Antibody mutations at the surface of a NifU C-terminal domain

A cysteine in a loop beside a largely hydrophobic helical face is the most distinctive residue of this site. The target is the NIF system FeS cluster assembly NifU C-terminal domain-containing protein from Actinomycetota, and the binder is an antibody Fv. All structures and effects on binding described here come from computation, not experiment.

Target sequence: MRTQVEETIEVIRPALQADGGDIILREVDETTGIVSVTLTGACGTCPASDQTLKAGIERIMRDRIDGITEVIAV

Starting antibody: VH: QVQLVQSGAEVKKPGSSVKVSCKASGGDFDIDIFSWVRQAPGQGLEWMGGINLFLLITNYAQKFQGRVTITADESTSTAYMELSSLRSEDTAVYYCARTVGNSTDGSSVTVWGQGTMVTVSS VL: QSVLTQPPSVSGAPGQRVTISCTGGNSNIGAGNGVHWYQQLPGAAPKLLIYGNNKRPSGVPDRFSGSQSGTSASLAITGLQADDEADYYCQSDLHRLAIGFFGGGTQLTVL

A model of the two together, with the target as the first chain:
Amino acid sequence: MRTQVEETIEVIRPALQADGGDIILREVDETTGIVSVTLTGACGTCPASDQTLKAGIERIMRDRIDGITEVIAV
Amino acid sequence: QVQLVQSGAEVKKPGSSVKVSCKASGGDFDIDIFSWVRQAPGQGLEWMGGINLFLLITNYAQKFQGRVTITADESTSTAYMELSSLRSEDTAVYYCARTVGNSTDGSSVTVWGQGTMVTVSS
Amino acid sequence: QSVLTQPPSVSGAPGQRVTISCTGGNSNIGAGNGVHWYQQLPGAAPKLLIYGNNKRPSGVPDRFSGSQSGTSASLAITGLQADDEADYYCQSDLHRLAIGFFGGGTQLTVL
């Protein structure tokens, strides 16, 4: 699970970096399927919220990785 | 690498609809941004709308609001643009464009499809 | 919208420097939206030259450069060549919203 999460983060990272953001993996709880990440470098004028980013990251991880249930921003 | 192949040329009557496809290969379809841009003969590029597949956000230029629908099918890696209530002024080449980021060097690349000629004739 | 203004045409002799302006407003370029530049050769699809105001994709020569200040952007072409004769478009985008309006285009003639 953790390796697949790391690989998926590398796929997502360019989309975050396009607006000056980034993502840091904090934890993968393989029992619950909860992934903890830190989102950095928010665009000050971007209309998309951190909640929208989290939902997009969560959808991509759940689509690509069996057992993922939630992505939380910490 | 990343390529975009669009559906073939179409001839349409006024009042009908056209749906142009844009098949993507390479990269990761589900995180990309797809834009639809048209160019009437002898005219400039006109942005019609776009879809951010990572965030599931779709936006349209006000001029086309209500006539254009942009969708995507992840299972076939294909983006679509449908334009309804066609007029002769809609005669143009229709392009799809895909923006792909590269995390290795932080660069961004926009790749264009070959274009689809849509002719609206009375 | 009508927000991005480019000169309809520019010209230069081989070896010279030309610039193409892109004038926007506070809601696009002035809001920090990235400015991209595209070259369109006759009969071809557009090609990316400059992204994010001043960055070149791999394979674009360094005689193409971009800049942005306030509500305006500029594309500079040095060492002008006959093959640079094309149409040039600026674009200002809101990346996350998939919004990207184009300027009206500039026809470059190499004399």
């Amino acid at each position: 699970m953790r390796t697949q999460v790391e690989e998926t983060i590398e796929v997502i990272r360019p989309a975050l970096q396009a607006d000056g953001g980034d993502i840091i993996l904090r934890e993968v709880d393989e029992t619950t399927g909860i992934v903890s990440v830190t989102l950095t470098g928010a665009c000050g004028t971007c209309p998309a919220s951190d909640q929208t980013l989290k939902a997009g990251i969560e959808r991509i991880m759940r689509d690509r990785i069996d057992g993922i249930t939630e992505v939380i921003a910490v | 690498q990343v390529q975009l192949v669009q559906s073939g040329a179409e001839v349409k009557k006024p009042g009908s609809s056209v749906k142009v496809s844009c098949k993507a290969s390479g990269g990761d379809f589900d995180i990309d941004i797809f834009s639809w841009v048209r160019q009437a003969p002898g005219q400039g590029l006109e942005w019609m709308g776009g879809i951010n597949l990572f965030l599931l956000i779709t936006n349209y230029a006000q001029k086309f609001q209500g006539r254009v629908t942009i969708t995507a099918d992840e299972s076939t890696s294909t983006a679509y643009m449908e334009l309804s209530s066609l007029r002769s002024e809609d005669t143009a080449v229709y392009y799809c464009a895909r923006t792909v980021g590269n995390s290795t060097d932080g660069s961004s690349v926009t790749v264009w499809g070959q274009g689809t000629m849509v002719t609206v004739s009375s | 919208q009508s927000v991005l203004t480019q000169p309809p045409s520019v010209s230069g002799a081989p070896g010279q420097r030309v610039t193409i302006s892109c004038t926007g407003g506070n809601s696009n370029i002035g809001a920090g939206n990235g400015v991209h530049w595209y070259q369109q050769l006759p009969g071809a699809a557009p090609k990316l030259l400059i992204y994010g105001n001043n960055k070149r994709p791999s394979g674009v020569p360094d005689r193409f450069s971009g800049s942005q200040s306030g509500t305006s952007a500029s594309l500079a072409i040095t060492g002008l060549q006959a093959d640079d004769e094309a149409d040039y478009y600026c674009q200002s985008d809101l990346h996350r919203l998939a919004i990207g309006f184009f300027g009206g285009g500039t026809q470059l003639t190499v004399l």

Numbering runs sequentially along each chain. Antibody residues are marked heavy or light, and each design is compared with the parent, the best design so far.

Design 1. What does heavy F54I + heavy L55H + light L97V do? Result: It underperforms badly in silico, with no reliable pose. In the parent's CDR-H2, heavy F54 nestles among target I12, A15, L16, G56, I57 and I60, and heavy L55 lies against target T52 and L53. Light L97, in CDR-L3, meets target P47. Smaller or more polar replacements probably cover these surfaces less well.

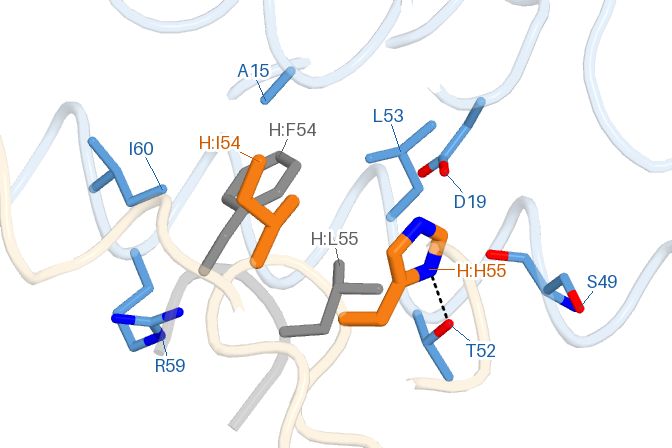
Heavy F54I + heavy L55H near target A15, T52, L53 and I60, with old side chains gray, new ones orange and target residues blue. In every panel, a dashed line is a polar contact in that particular model; the description keeps to bonds found in a majority of the models.

Design 2. How does heavy D28L + heavy I31Y fare in CDR-H1? Result: In silico it underperforms by a wide margin, and its placement is uncertain. The parent's heavy D28 forms a salt bridge with target R64, while heavy I31 touches target V11 and I60. Leucine cannot pair with a charge and tyrosine may crowd the helices, but their effects are not separated.

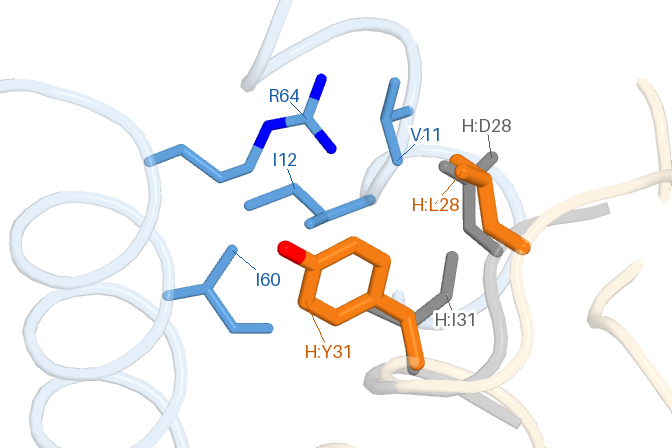
Heavy D28L + heavy I31Y near target V11, I12, I60 and R64.

Design 3. What follows from heavy D28K + heavy N102L? Result: The pair severely underperforms in silico and yields no dependable pose. Lysine brings a positive charge to the position facing target R64, so repulsion is plausible. Heavy N102, in CDR-H3, only grazes target P14 in the parent.

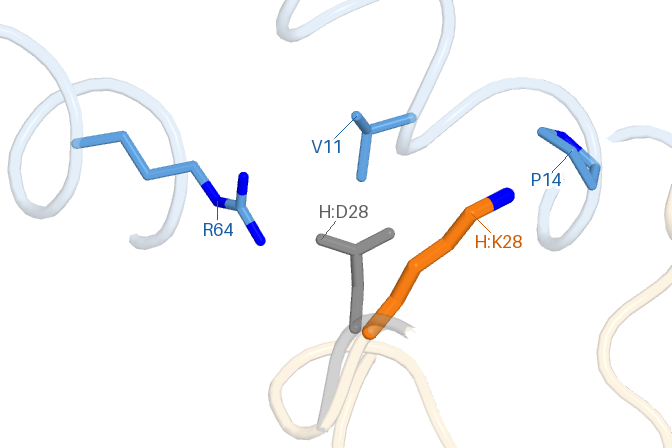
Heavy D28K near target V11, P14 and R64.

Design 4. What about heavy I31F + heavy S103Y + light R96D? Result: This design underperforms in silico, without a settled pose. In the parent, light R96 of CDR-L3 pairs with target D19 and lies along target C46, A48 and L53. Aspartate would be shorter and could repel that partner. The aromatic rings added near target V11 and P14 may also contribute.

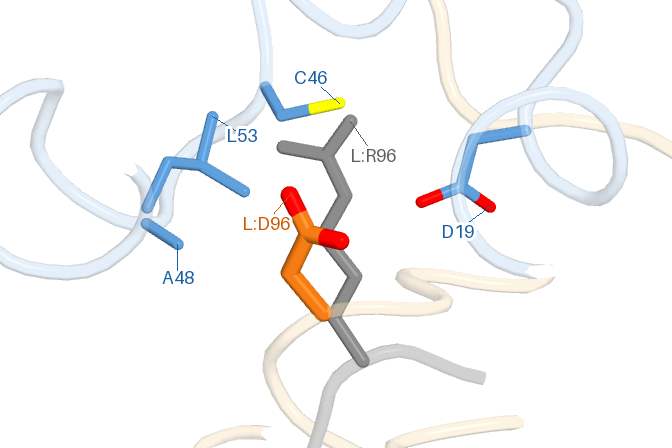
Light R96D near target D19, C46, A48 and L53.

Design 5. How does heavy F54T + heavy I57V + heavy S103N compare? Result: It underperforms greatly in silico and cannot be placed with confidence. Heavy I57 and S103 only skim the target in the parent. Suspicion therefore falls on heavy T54, whose small polar side chain would leave much of the hydrophobic pocket empty.

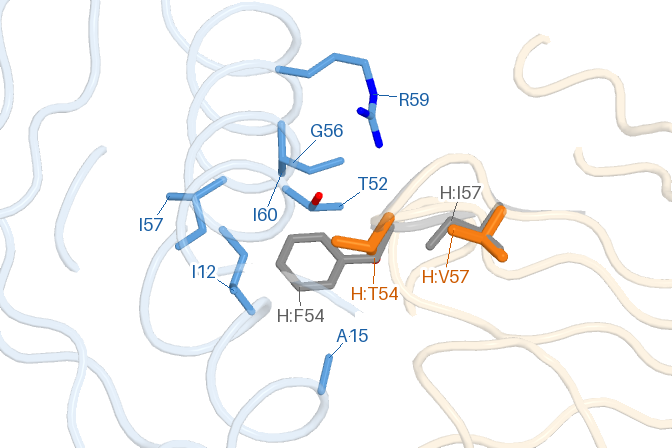
Heavy F54T + heavy I57V, laid onto the parent's pose, near target I12, A15, T52 and I60.

Design 6. What does heavy G101Y do in CDR-H3? Result: It outperforms the parent in silico and is carried forward. Glycine hardly reaches target P14, whereas tyrosine rests on target P14, A15 and A18. These small nonpolar side chains seem to offer a good platform for a ring. Light N33 also gains hydrogen bonds to target A18 and D19, while light H95 loses its packing there.

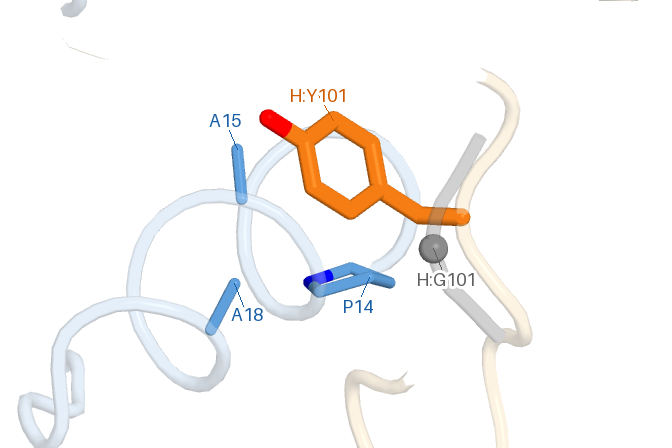
Heavy G101Y near target P14, A15 and A18.

Design 7. What happens with heavy L53K + heavy F54T in CDR-H2? Result: The design underperforms drastically in silico, with no trustworthy pose. Both parent residues hydrogen-bond through their backbones to target R59. Lysine may be unwelcome near that arginine, and threonine again removes the pocket-filling ring.

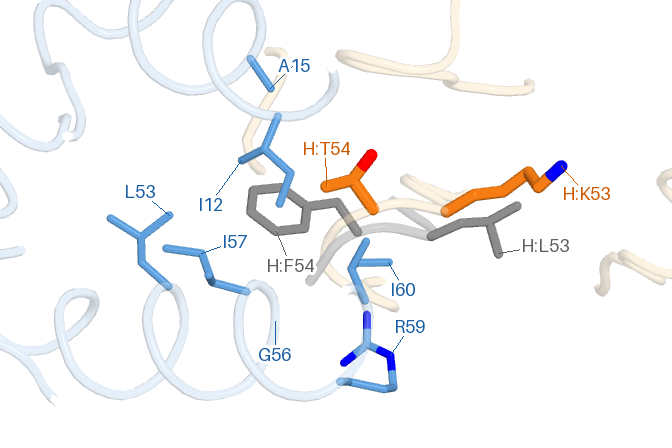
Heavy L53K + heavy F54T, laid onto the parent's pose, near target I12, A15, R59 and I60.

Design 8. How does heavy I57T + heavy S103R fare? Result: Outperforming in silico, it becomes the parent. Heavy T57 trades a glancing contact with target T52 for a hydrogen bond to target Q51. Heavy R103 lays its long side chain over target V11 and P14, which serine scarcely reaches. The heavy L55 backbone also bonds to target Q51, though some packing on target L53 and I60 is lost. Either mutation may be helping.

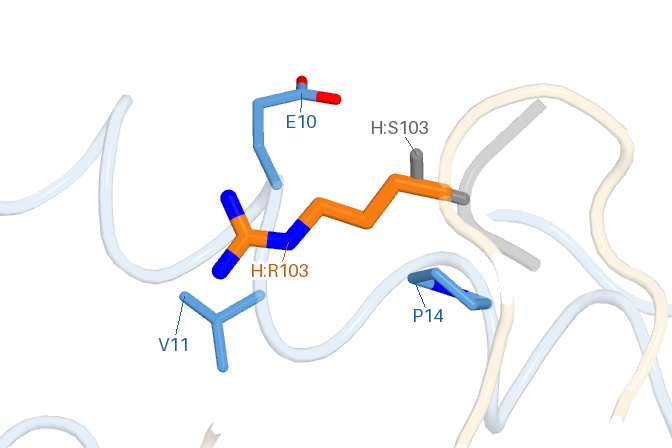
Heavy S103R near target E10, V11 and P14.

Design 9. What is the effect of heavy D28P + heavy L55M? Result: It underperforms markedly in silico. Proline keeps the contact with target V11 but loses the salt bridge to target R64. Methionine adds packing on target Q51, while heavy T57 loses its hydrogen bond there. Proline might also strain CDR-H1, though the contacts cannot show this.

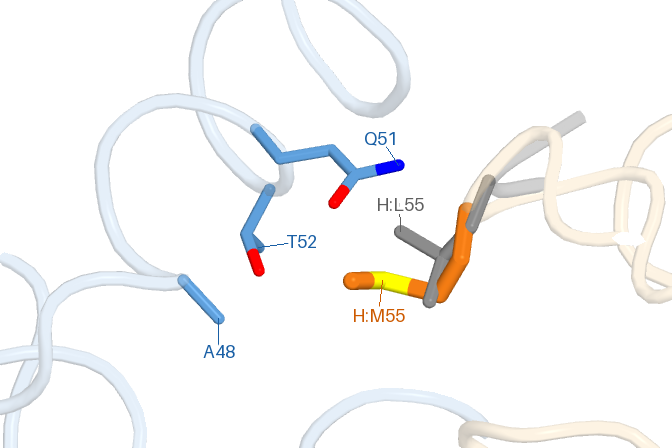
Heavy L55M near target A48, Q51 and T52.

Design 10. What comes of heavy F54Y + heavy L55T? Result: In silico the pair underperforms by far, and no convincing pose emerges. Tyrosine keeps the ring but may bury a hydroxyl among nonpolar residues. Threonine offers less hydrophobic surface to target T52. Either could be responsible.

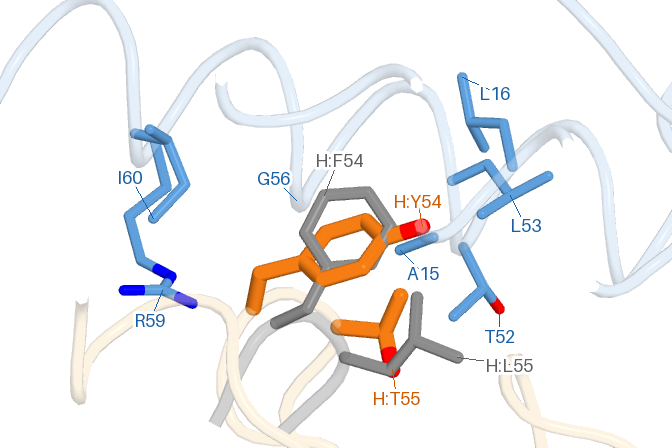
Heavy F54Y + heavy L55T near target A15, L16, T52 and I60.

Design 11. How does heavy I31L compare with the parent? Result: It underperforms in silico. Isoleucine here touches only target V11, while leucine also reaches target I12 and I60, so the contacts do not explain the decline. Isoleucine's branching next to the backbone may suit the loop better.

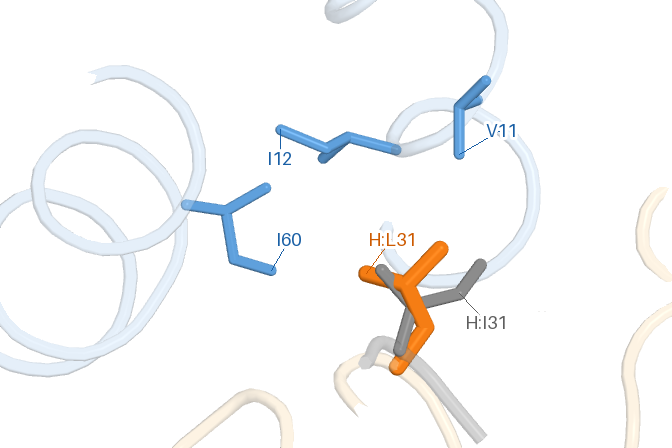
Heavy I31L near target V11, I12 and I60.

Design 12. What does heavy D28Y do? Result: It roughly ties in silico, and the parent is retained. Tyrosine stays against target V11 but gives up the salt bridge to target R64, while heavy R103 gains a hydrogen bond to the target E10 backbone. That salt bridge appears dispensable, so its loss alone probably does not explain designs 2, 3 and 9.

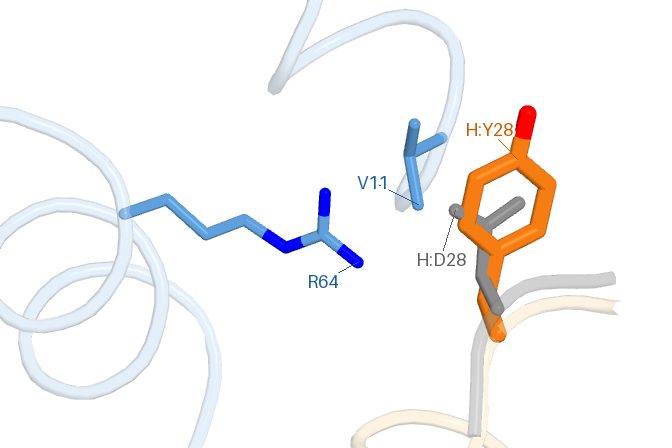
Heavy D28Y near target V11 and R64.

Design 13. What about heavy F54W + heavy G106Q? Result: The combination underperforms substantially in silico. Tryptophan occupies the pocket but loses phenylalanine's contacts with target T52 and I57, suggesting that the larger ring sits less well. Glutamine gains packing on target Q17, yet may restrict CDR-H3 where glycine allows flexibility.

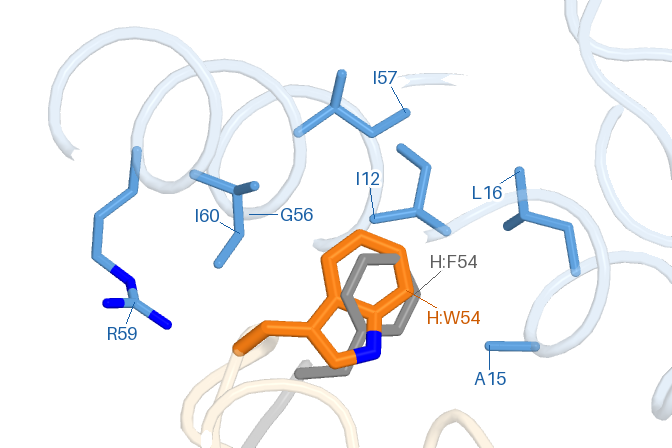
Heavy F54W near target I12, A15, L16, I57 and I60.

Design 14. How does heavy L56D + heavy R103S fare? Result: It underperforms steeply in silico. Leucine in CDR-H2 lies against target R59, but aspartate hardly touches it and forms no salt bridge despite the opposite charge. Serine gives up arginine's packing on target V11 and P14, and both hydrogen bonds to target Q51 disappear.

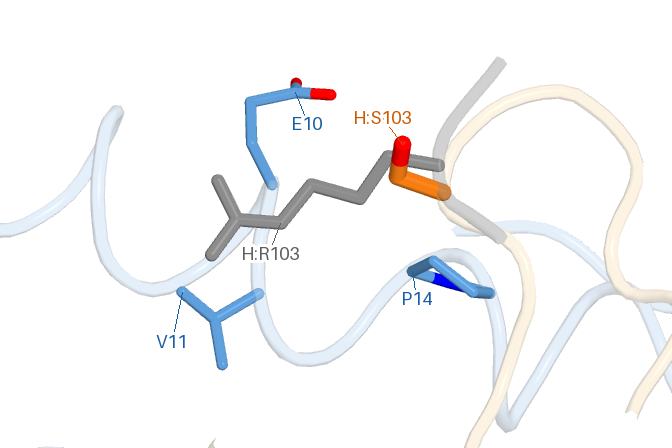
Heavy R103S near target E10, V11 and P14.

Design 15. What happens with heavy R103I alone? Result: This mutation underperforms in silico. Isoleucine only brushes target P14, and the hydrogen bonds to target Q51 vanish again. Hydrophobicity is apparently not enough here, and arginine's reach or charge seems to matter.

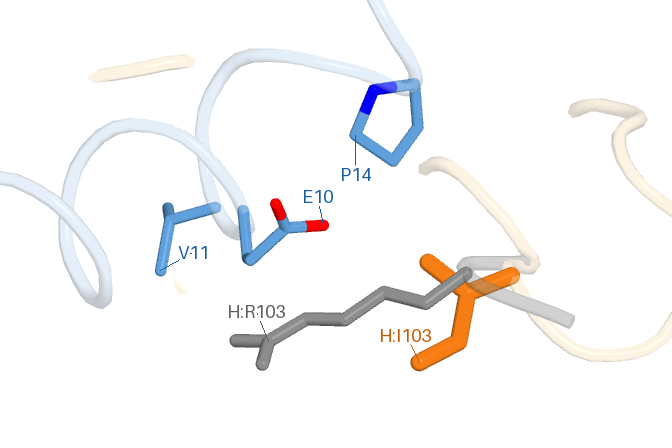
Heavy R103I near target E10, V11 and P14.

Design 16. What does heavy T110I + light N33P + light R96Y do? Result: It outperforms in silico and takes over as parent. Light Y96 gives up arginine's salt bridge to target D19 but packs among target L16, D19, C46, A48 and L53. It hydrogen-bonds to the backbones of target L16 and G21, and its own backbone bonds to target D19. Light P33, in CDR-L1, replaces a hydrogen bond to target A18 with packing. Heavy position 110 makes no lasting contact either way, and the bonds to target Q51 are lost. The tyrosine is the likeliest contributor, but no design isolates it.

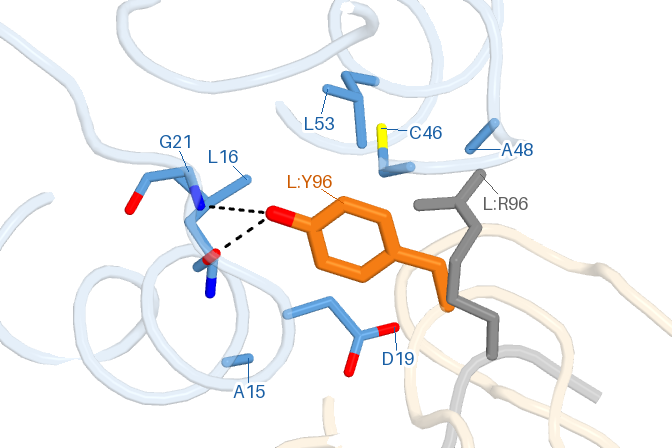
Light R96Y near target L16, D19, G21, C46 and L53.

Design 17. What follows from heavy Y101G + heavy R103S? Result: In silico it underperforms the parent by a large margin. Glycine gives up the ring's packing on target P14 and A15. Serine loses the contact with target V11 and the salt bridge that arginine now makes with target E7. Together, these CDR-H3 side chains appear to remain important.

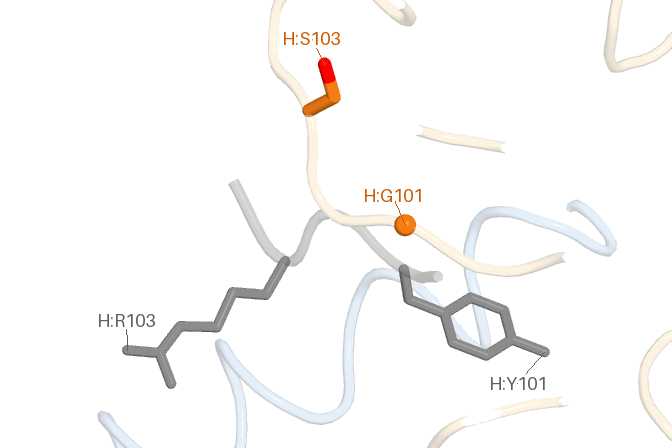
Heavy Y101G + heavy R103S, with the old binder laid onto the new pose and no target residue close enough to be drawn.

The best overall is design 16, which far outperforms the starting antibody in silico and has a confidently predicted interface. It carries heavy I57T + heavy G101Y + heavy S103R + heavy T110I + light N33P + light R96Y.

Final antibody: VH: QVQLVQSGAEVKKPGSSVKVSCKASGGDFDIDIFSWVRQAPGQGLEWMGGINLFLLTTNYAQKFQGRVTITADESTSTAYMELSSLRSEDTAVYYCARTVYNRTDGSSVIVWGQGTMVTVSS VL: QSVLTQPPSVSGAPGQRVTISCTGGNSNIGAGPGVHWYQQLPGAAPKLLIYGNNKRPSGVPDRFSGSQSGTSASLAITGLQADDEADYYCQSDLHYLAIGFFGGGTQLTVL

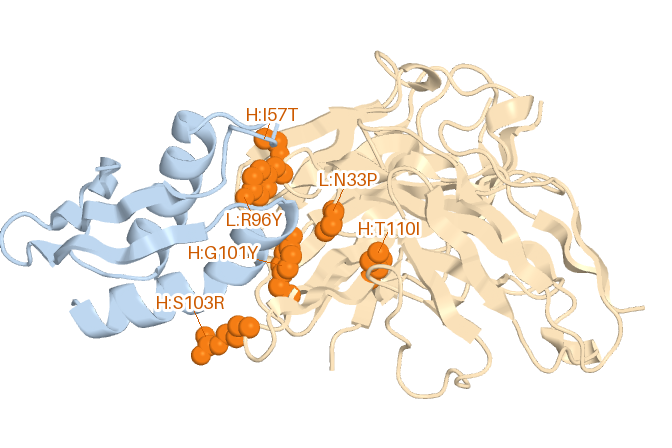
The final complex, with the target pale blue, the binder pale orange and side chains that differ from the start as orange spheres.

What does this target want from a binder? The predictions favor phenylalanine at heavy 54, filling the pocket around target I12, A15, L16, I57 and I60, with leucines beside it at heavy 55 and 56. In CDR-H3 they favor tyrosine at heavy 101 over target P14 and A15, and a long, positive arginine at heavy 103 reaching target V11 and E7. Near target C46, the preferred combination has tyrosine at light 96, providing both packing and hydrogen bonds, with proline at light 33. Heavy D28 and D30 pair with target R64, although tyrosine serves about as well at heavy 28.

The predictions argue against leucine for isoleucine at heavy 31 and against shortening heavy 103. Every design that replaces heavy F54 fares much worse, though always alongside other mutations. With the same caveat, they discourage placing like charges near target D19, R59 or R64.